# Fitting a nanobody to the helix and strand surface of KhpA

This site on the RNA-binding protein KhpA poses a mixed chemical problem. A strand offers backbone groups that need hydrogen-bond partners, while the neighbouring helical surface sets hydrophobic side chains among arginines. A binder has to cover the nonpolar parts without stranding polar groups away from water.

KhpA sequence: MLKDLVEYIAKSLVDNPDDVVVTEIEGEQTSVIELKVAKEDLGKVIGKQGRTARAMRTLLGAASTKVRKRSVLEILE

Starting nanobody (VHH): EVQLVESGGGLVQPGGSLRLSCAASGFNFEDSDMSWVRQAPGKGLEWVATIGAKSGKTDYVDSVQGRFTISRDNAKKSLYLQMNSLRAEDTAVYYCARSISIGPGGWLIIDKRGQGTLVTVSS

The predicted pose of the binder on its target:
């Protein structure tokens, strides 16, 4: 599942893996994955100039089916 | 501290228009892609529109294409959504969001969202 992929990647990047919480929410036109991390780990998930988050997005895009719905990853602290 | 403050919501009749504004502070607005997302009462979050930082390139969910226009003013650090031909299904809390641009067929990443402004479309 994409939720499990996000969780695995996030736990691998952060200093506080036990604080990582991933929730999947389905909307009518949008599917959302919420990724919560410890405040001090936010930068590790986003990366310099968003590089890490963009890499994660690319992996998620390759792993997901192409649908008309927009897929959203919301990164929270 | 990054802040996004939405305004311009209200009650409007079907077929009417509203213009939403979002005041941004605490980050380099001009370098950030920006989006509008919305949440209808009791529903999940839905993406509405995105505008790119450098390209000014816009993208819209199919249900609003041709009716809504996203725009930005980098000097004022402001994001806008012009909503025309409003329908009852457009009723929602609208959120301004800082986003990382998506690739083809890909994901939108949101790392900050404002408190929202309520738009009610009802006769």
């Amino acid at each position: 599942m994409l939720k499990d992929l996000v969780e695995y990647i996030a736990k691998s990047l952060v200093d506080n893996p036990d604080d990582v919480v991933v929730t999947e929410i389905e909307g009518e036109q949008t599917s959302v994955i919420e990724l919560k991390v410890a405040k001090e780990d936010l930068g590790k998930v986003i990366g310099k100039q968003g590089r890490t988050a963009r890499a994660m997005r690319t992996l998620l895009g390759a792993a997901s089916t192409k649908v008309r719905k927009r897929s959203v990853l919301e990164i929270l602290e | 501290e990054v802040q996004l403050v939405e305004s311009g919501g209200g009650l409007v009749q079907p077929g009417g228009s509203l213009r939403l504004s979002c005041a941004a502070s605490g980050f380099n607005f001009e370098d950030s892609d920006m989006s509008w997302v919305r949440q209808a009462p009791g529903k999940g979050l839905e993406w509405v529109a995105t505008i790119g930082a450098k390209s000014g390139k816009t993208d819209y969910v199919d249900s609003v294409q041709g009716r809504f226009t996203i725009s930005r003013d980098n000097a004022k650090k402001s994001l806008y959504l012009q909503m025309n031909s409003l329908r009852a299904e457009d009723t929602a809390v609208y959120y301004c969001a800082r986003s990382i641009s998506i690739g083809p067929g890909g994901w939108l990443i949101i790392d900050k969202r404002g408190q929202g402004t309520l738009v009610t479309v009802s006769s």

All structures and binding outcomes here are computed predictions, with no affinity measurements behind them. Numbering is sequential along each chain, rather than by an antibody scheme. Each design is compared with the template, the best design so far.

## CDR3 along the target strand

Design 1 makes the CDR3 substitutions G103K, I109Q and I110L. G103 grazes target R57, I109 rests on target A53, R57, L73 and I75, and I110 covers target V72 and E74 while pairing with the strand backbone. Predicted binding is greatly reduced. No reliable pose emerges, but placing a polar glutamine on a largely nonpolar patch is a plausible cost.

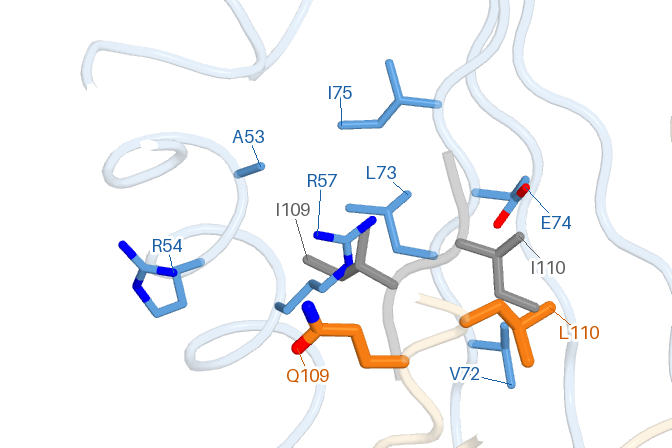
I109Q and I110L near target A53, R57 and V72 to I75, with old side chains gray, new ones orange and target residues blue. Each close-up shows one of several predicted models, with close polar atoms joined by dashes; the text counts only contacts that most of the models share.

Design 2 pairs S101D with W107Y. S101 has no lasting contact, whereas W107 spreads across target L2, I33, R57, L60 and S71 to L73. The pair is expected to hurt. The binder's placement becomes uncertain, perhaps because tyrosine cannot reproduce the indole's fit.

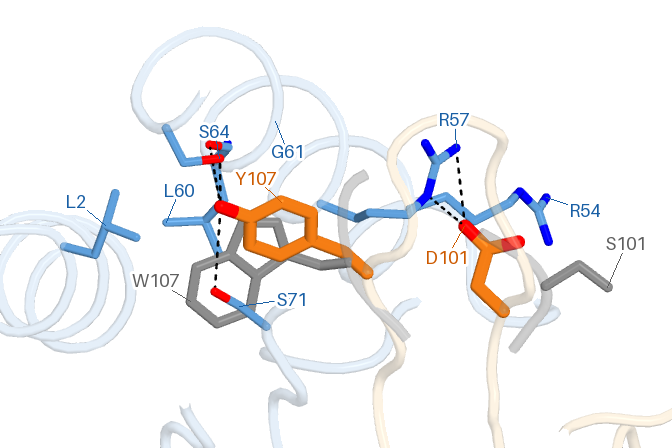
W107Y and S101D with target L2, R54, R57, L60 and S71.

## CDR2 and target R70

Design 3 tests D59R at a binder aspartate that forms a salt bridge with target R70. It scores below the template. There is no dependable pose, though exchanging attraction for repulsion is the likely reason.

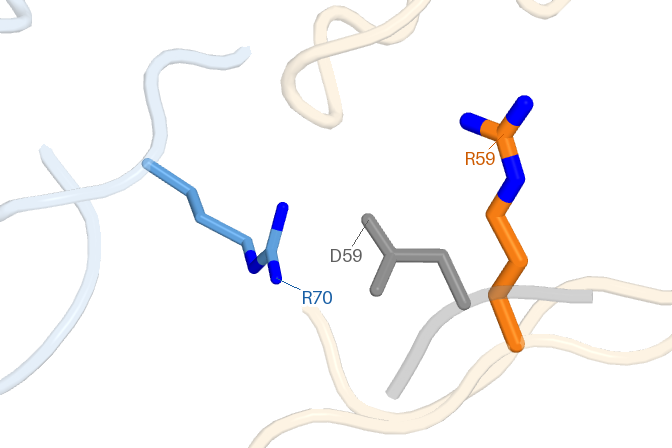
Binder D59R beside target R70.

## CDR3 around target R54 and R57

Design 4 introduces I100L and I102S. I100 lies against target R54, and I102 only brushes target R57. Predicted binding is improved, and both substitutions enter the template. L100 still meets R54, and S102 hydrogen-bonds to target R70, although binder K43 loses its salt bridge to target E28 and I109 leaves target I75. Serine may suit these charged surroundings better than isoleucine, but neither substitution is tested alone.

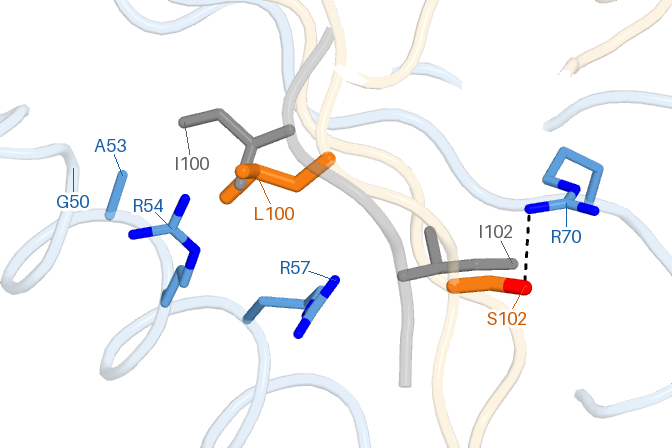
I100L and I102S among target A53, R54, R57 and R70.

Design 5 carries G103D and I109L. G103 skims target R57, while I109 contacts target A53, R57 and L73. This is expected to be a weaker binder. Yet D103 forms a salt bridge with R57, L109 adds target R54, and the framework gains contacts. These gains do not explain the result; lost glycine flexibility or a changed shape at 109 might.

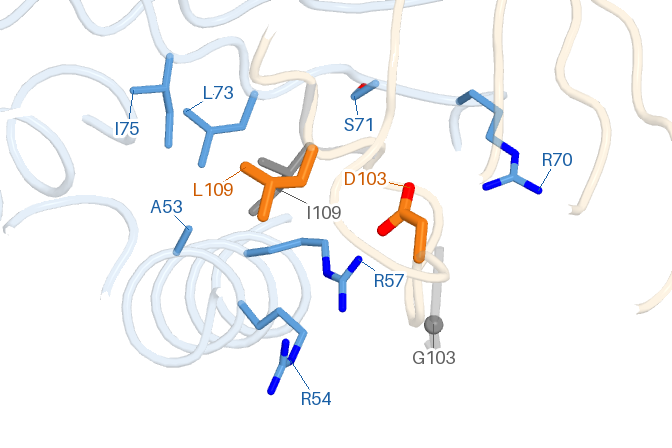
I109L and G103D with target A53, R54, R57 and L73.

## CDR3 between helix and strand

Design 6 makes G106N, where the glycine shares a backbone hydrogen bond with target S71. The substitution is expected to help and is carried forward. N106 keeps the same bond, so the contacts leave the gain unexplained.

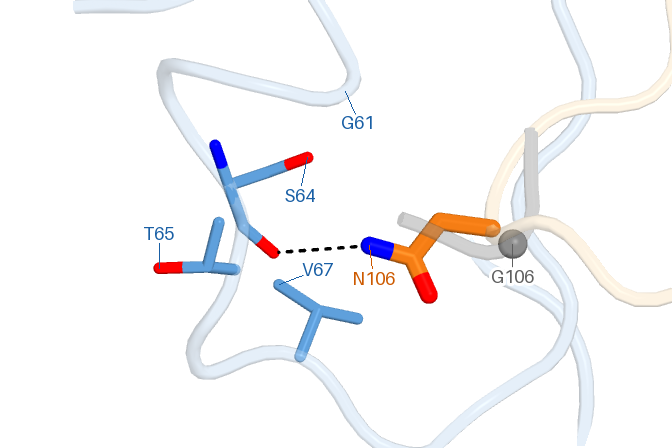
G106N near target G61, S64, T65 and V67.

Design 7 combines S101Y, L108F and D111V. L108 touches target V72 and pairs with the backbone of S71 and L73. S101 just reaches target R54 and R57, and D111 grazes target I46 and I75. The design scores far below the template. Strand pairing survives, and Y101, F108 and V111 settle against target R54, R70 and I46, respectively. Extra aromatic bulk may strain the loop, but the contacts show no clear fault.

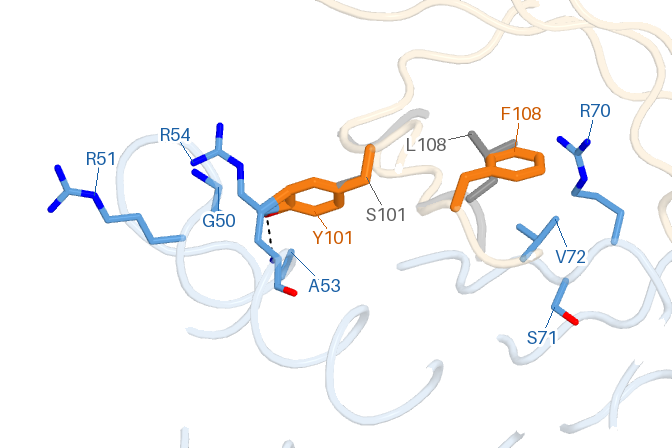
L108F and S101Y with target R54, R70, S71 and V72.

Design 8 makes G103A, W107Y and I109V. G103 now has no regular partner, W107 adds a hydrogen bond with target S64 to its broad footprint, and I109 sits on target A53, R57 and L73. Predicted binding is sharply reduced. Without a trustworthy pose the cause is unclear, though altering both packing side chains may loosen the fit.

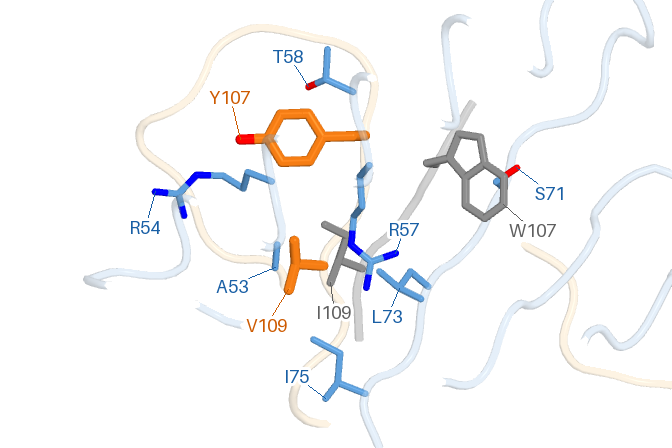
W107Y and I109V near target A53, R57, S71 and L73.

Design 9 brings G105L, I110N and K112R. G105 brushes target R70, I110 lies along the strand over target V72 and E74, and K112 makes no persistent contact. The set is expected to hurt badly. No convincing complex is modelled. Asparagine, being polar and less inclined to form strands, may be a poor replacement for I110.

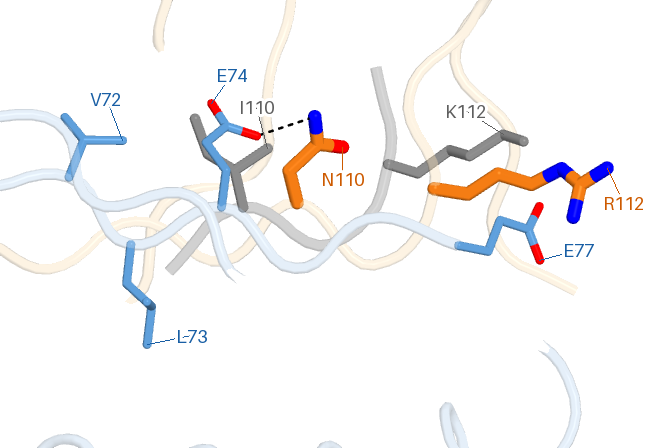
I110N and K112R beside target V72, L73, E74 and E77.

Design 10 joins S32N, at a CDR1 position with no sustained contact, to W107F. The tryptophan spans helix and strand and hydrogen-bonds to target S64. A much weaker binder is expected. N32 remains unengaged, and F107 gains target G61 but loses I33, V72 and the S64 bond. New contacts from S101 and N106 apparently fail to compensate.

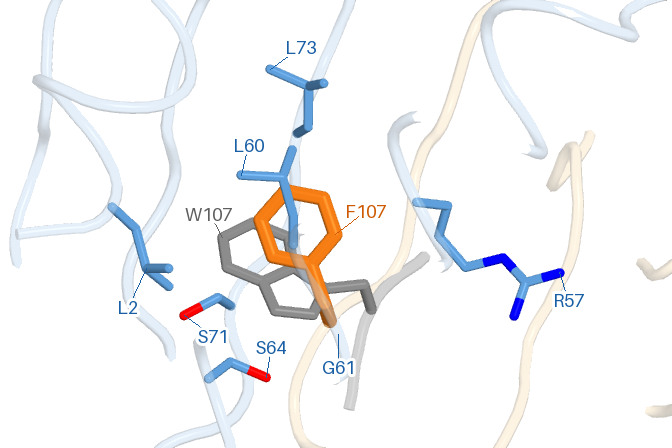
W107F among target L2, R57, L60, G61, S64 and L73.

Design 11 makes W107L and D111L. W107 occupies the same broad patch, and D111 lies at the fringe of target I46 and I75. Predicted binding is greatly improved, making this the template. L107 contacts target R57, L60, G61 and S71, and the backbones of G103, P104 and L107 hydrogen-bond to R57. L111 only lightly touches target I46, A53 and I75. A smaller residue at 107 may let the loop close around R57, and removing a charge beside nonpolar residues may also help; the two effects cannot be separated.

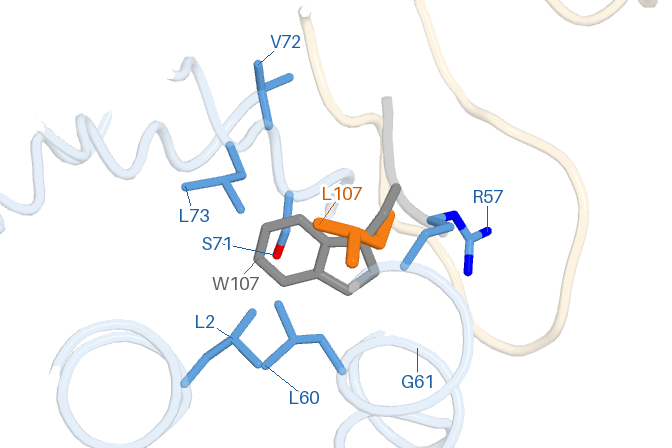
W107L with target R57, L60, G61 and S71.

## The CDR loops and the target helix

Design 12 tries G103A and L107Y. Both original residues bond to target R57 through their backbones, and L107 also nestles against target L60, G61 and S71. It scores far below the template. The pose is unresolved, but a rigid ring or an added methyl group could disrupt the loop around R57.

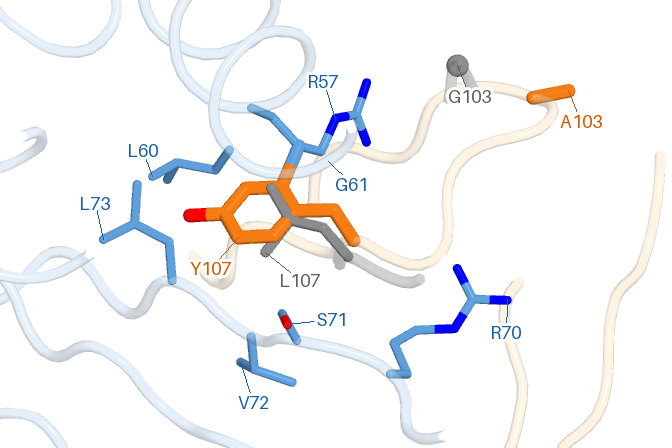
L107Y and G103A near target R57, L60, G61 and S71.

Design 13 changes only S101L, at a serine whose backbone hydrogen-bonds to target R57. This is expected to hurt considerably. L101 retains that bond and N106 gains one to target S64, but G105 loses its bond to R57 and P104 leaves target T58. Leucine seems to disturb this particular loop arrangement.

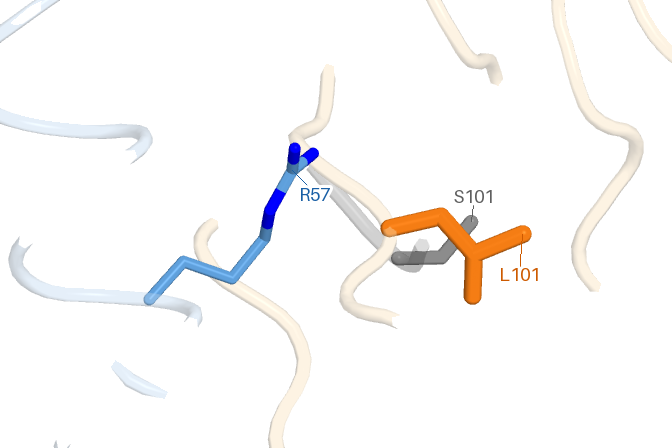
S101L beside target R57.

Design 14 couples binder A53G, at a CDR2 position without stable contacts, with S101R at the same R57-bonded serine. Predicted binding is reduced. R101 comes close to target R70, while G103 and P104 lose their bonds to target R57 and binder W47 loses its bond to target T30. Repulsion between the arginines probably contributes.

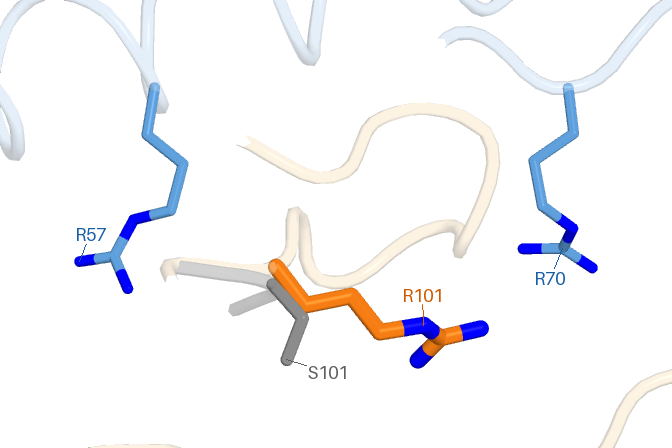
S101R with target R57 and R70.

Design 15 combines S32N, S101L and P104G. Binder S32 has no steady partner, S101 and P104 bond to target R57, and P104 also leans on target T58, G61 and A62. The design scores above the template and replaces it. The new residues hardly touch KhpA, and several loop bonds to R57 disappear. Instead, binder D33 forms a salt bridge with R57, L100 lies against that arginine, and I109 reaches target M56. Glycine may allow a rearrangement that accommodates L101, which is unfavorable alone.

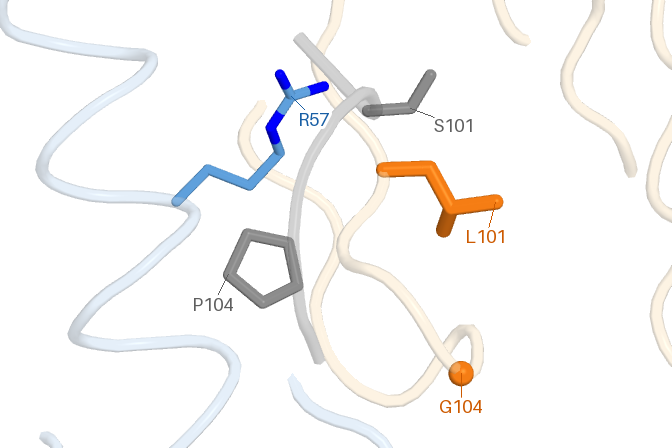
P104G and S101L near target R57, with the old binder laid onto the new pose.

Design 16 makes L100P, where leucine covers target A53, R54 and R57. It is expected to be a far weaker binder. P100 has no lasting contact, and the salt bridge from binder D33 disappears, as does packing against target M56 and G61. Despite gains elsewhere, proline likely removes an anchor and distorts the loop.

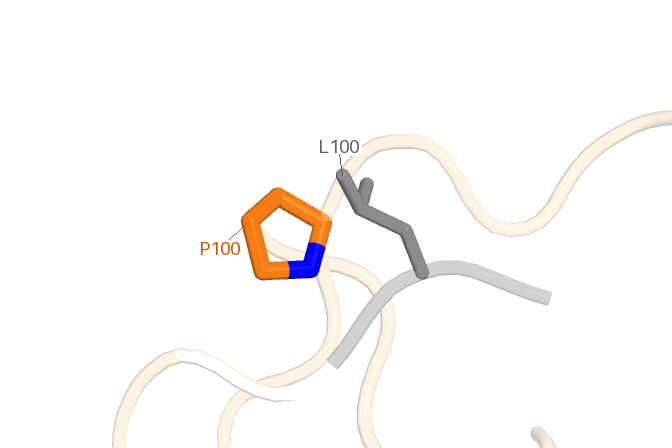
L100P, with the old binder laid onto the new pose.

Design 17 pairs L100W with G105Y. L100 holds the same helical patch, and G105 grazes target R70. Predicted binding is strongly reduced. W100 keeps target A53 and R57 but loses R54, and the Y105 backbone bonds to R70. L107 and I109 lose target G61 and M56, respectively, suggesting that the added bulk displaces the loop.

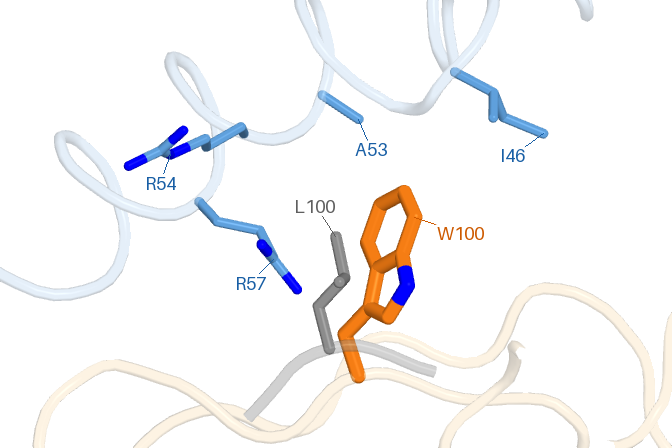
L100W among target I46, A53, R54 and R57.

## The whole interface

Design 15 is the best overall, with predicted binding greatly improved over the start. It carries S32N, I100L, S101L, I102S, P104G, G106N, W107L and D111L, and its interface is modelled with confidence.

Final nanobody: EVQLVESGGGLVQPGGSLRLSCAASGFNFEDNDMSWVRQAPGKGLEWVATIGAKSGKTDYVDSVQGRFTISRDNAKKSLYLQMNSLRAEDTAVYYCARSLLSGGGNLLIILKRGQGTLVTVSS

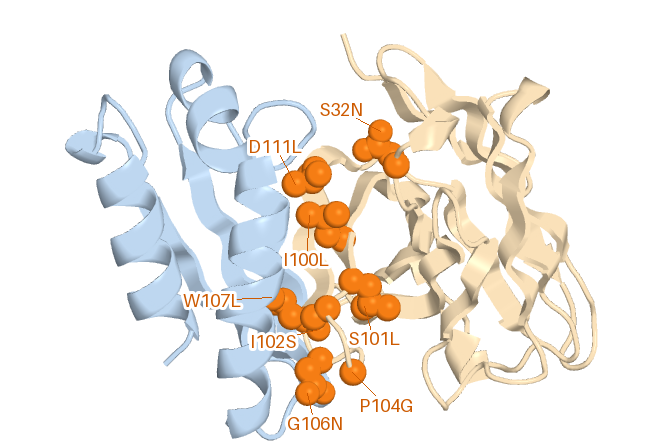
The final complex, with KhpA pale blue, the binder pale orange and side chains that differ from the start as orange spheres.

The predictions favor a CDR3 that extends KhpA's sheet, with the backbones of N106, L108 and I110 pairing with target S71, L73 and I75. Around this pairing they favor aliphatic side chains: L100 on target A53, R54 and R57, L107 on target L60 and G61, I109 on target M56, L73 and I75, I110 on target V72, and L111 on target I46. Complementary charges complete the interface, with binder D33, K43 and R113 meeting target R57, E28 and E74, respectively.

The predictions disfavor proline at binder position 100 and positive charge near target R70. Designs with polar residues at 109 or 110, tyrosine or phenylalanine at 107, or aromatics at 100 or 108 also score poorly, though these always come with other substitutions. Position 101 appears to depend on the surrounding loop. Overall, the models favor preserving the strand pairing and giving target R57 suitable partners over simply adding bulk or contacts.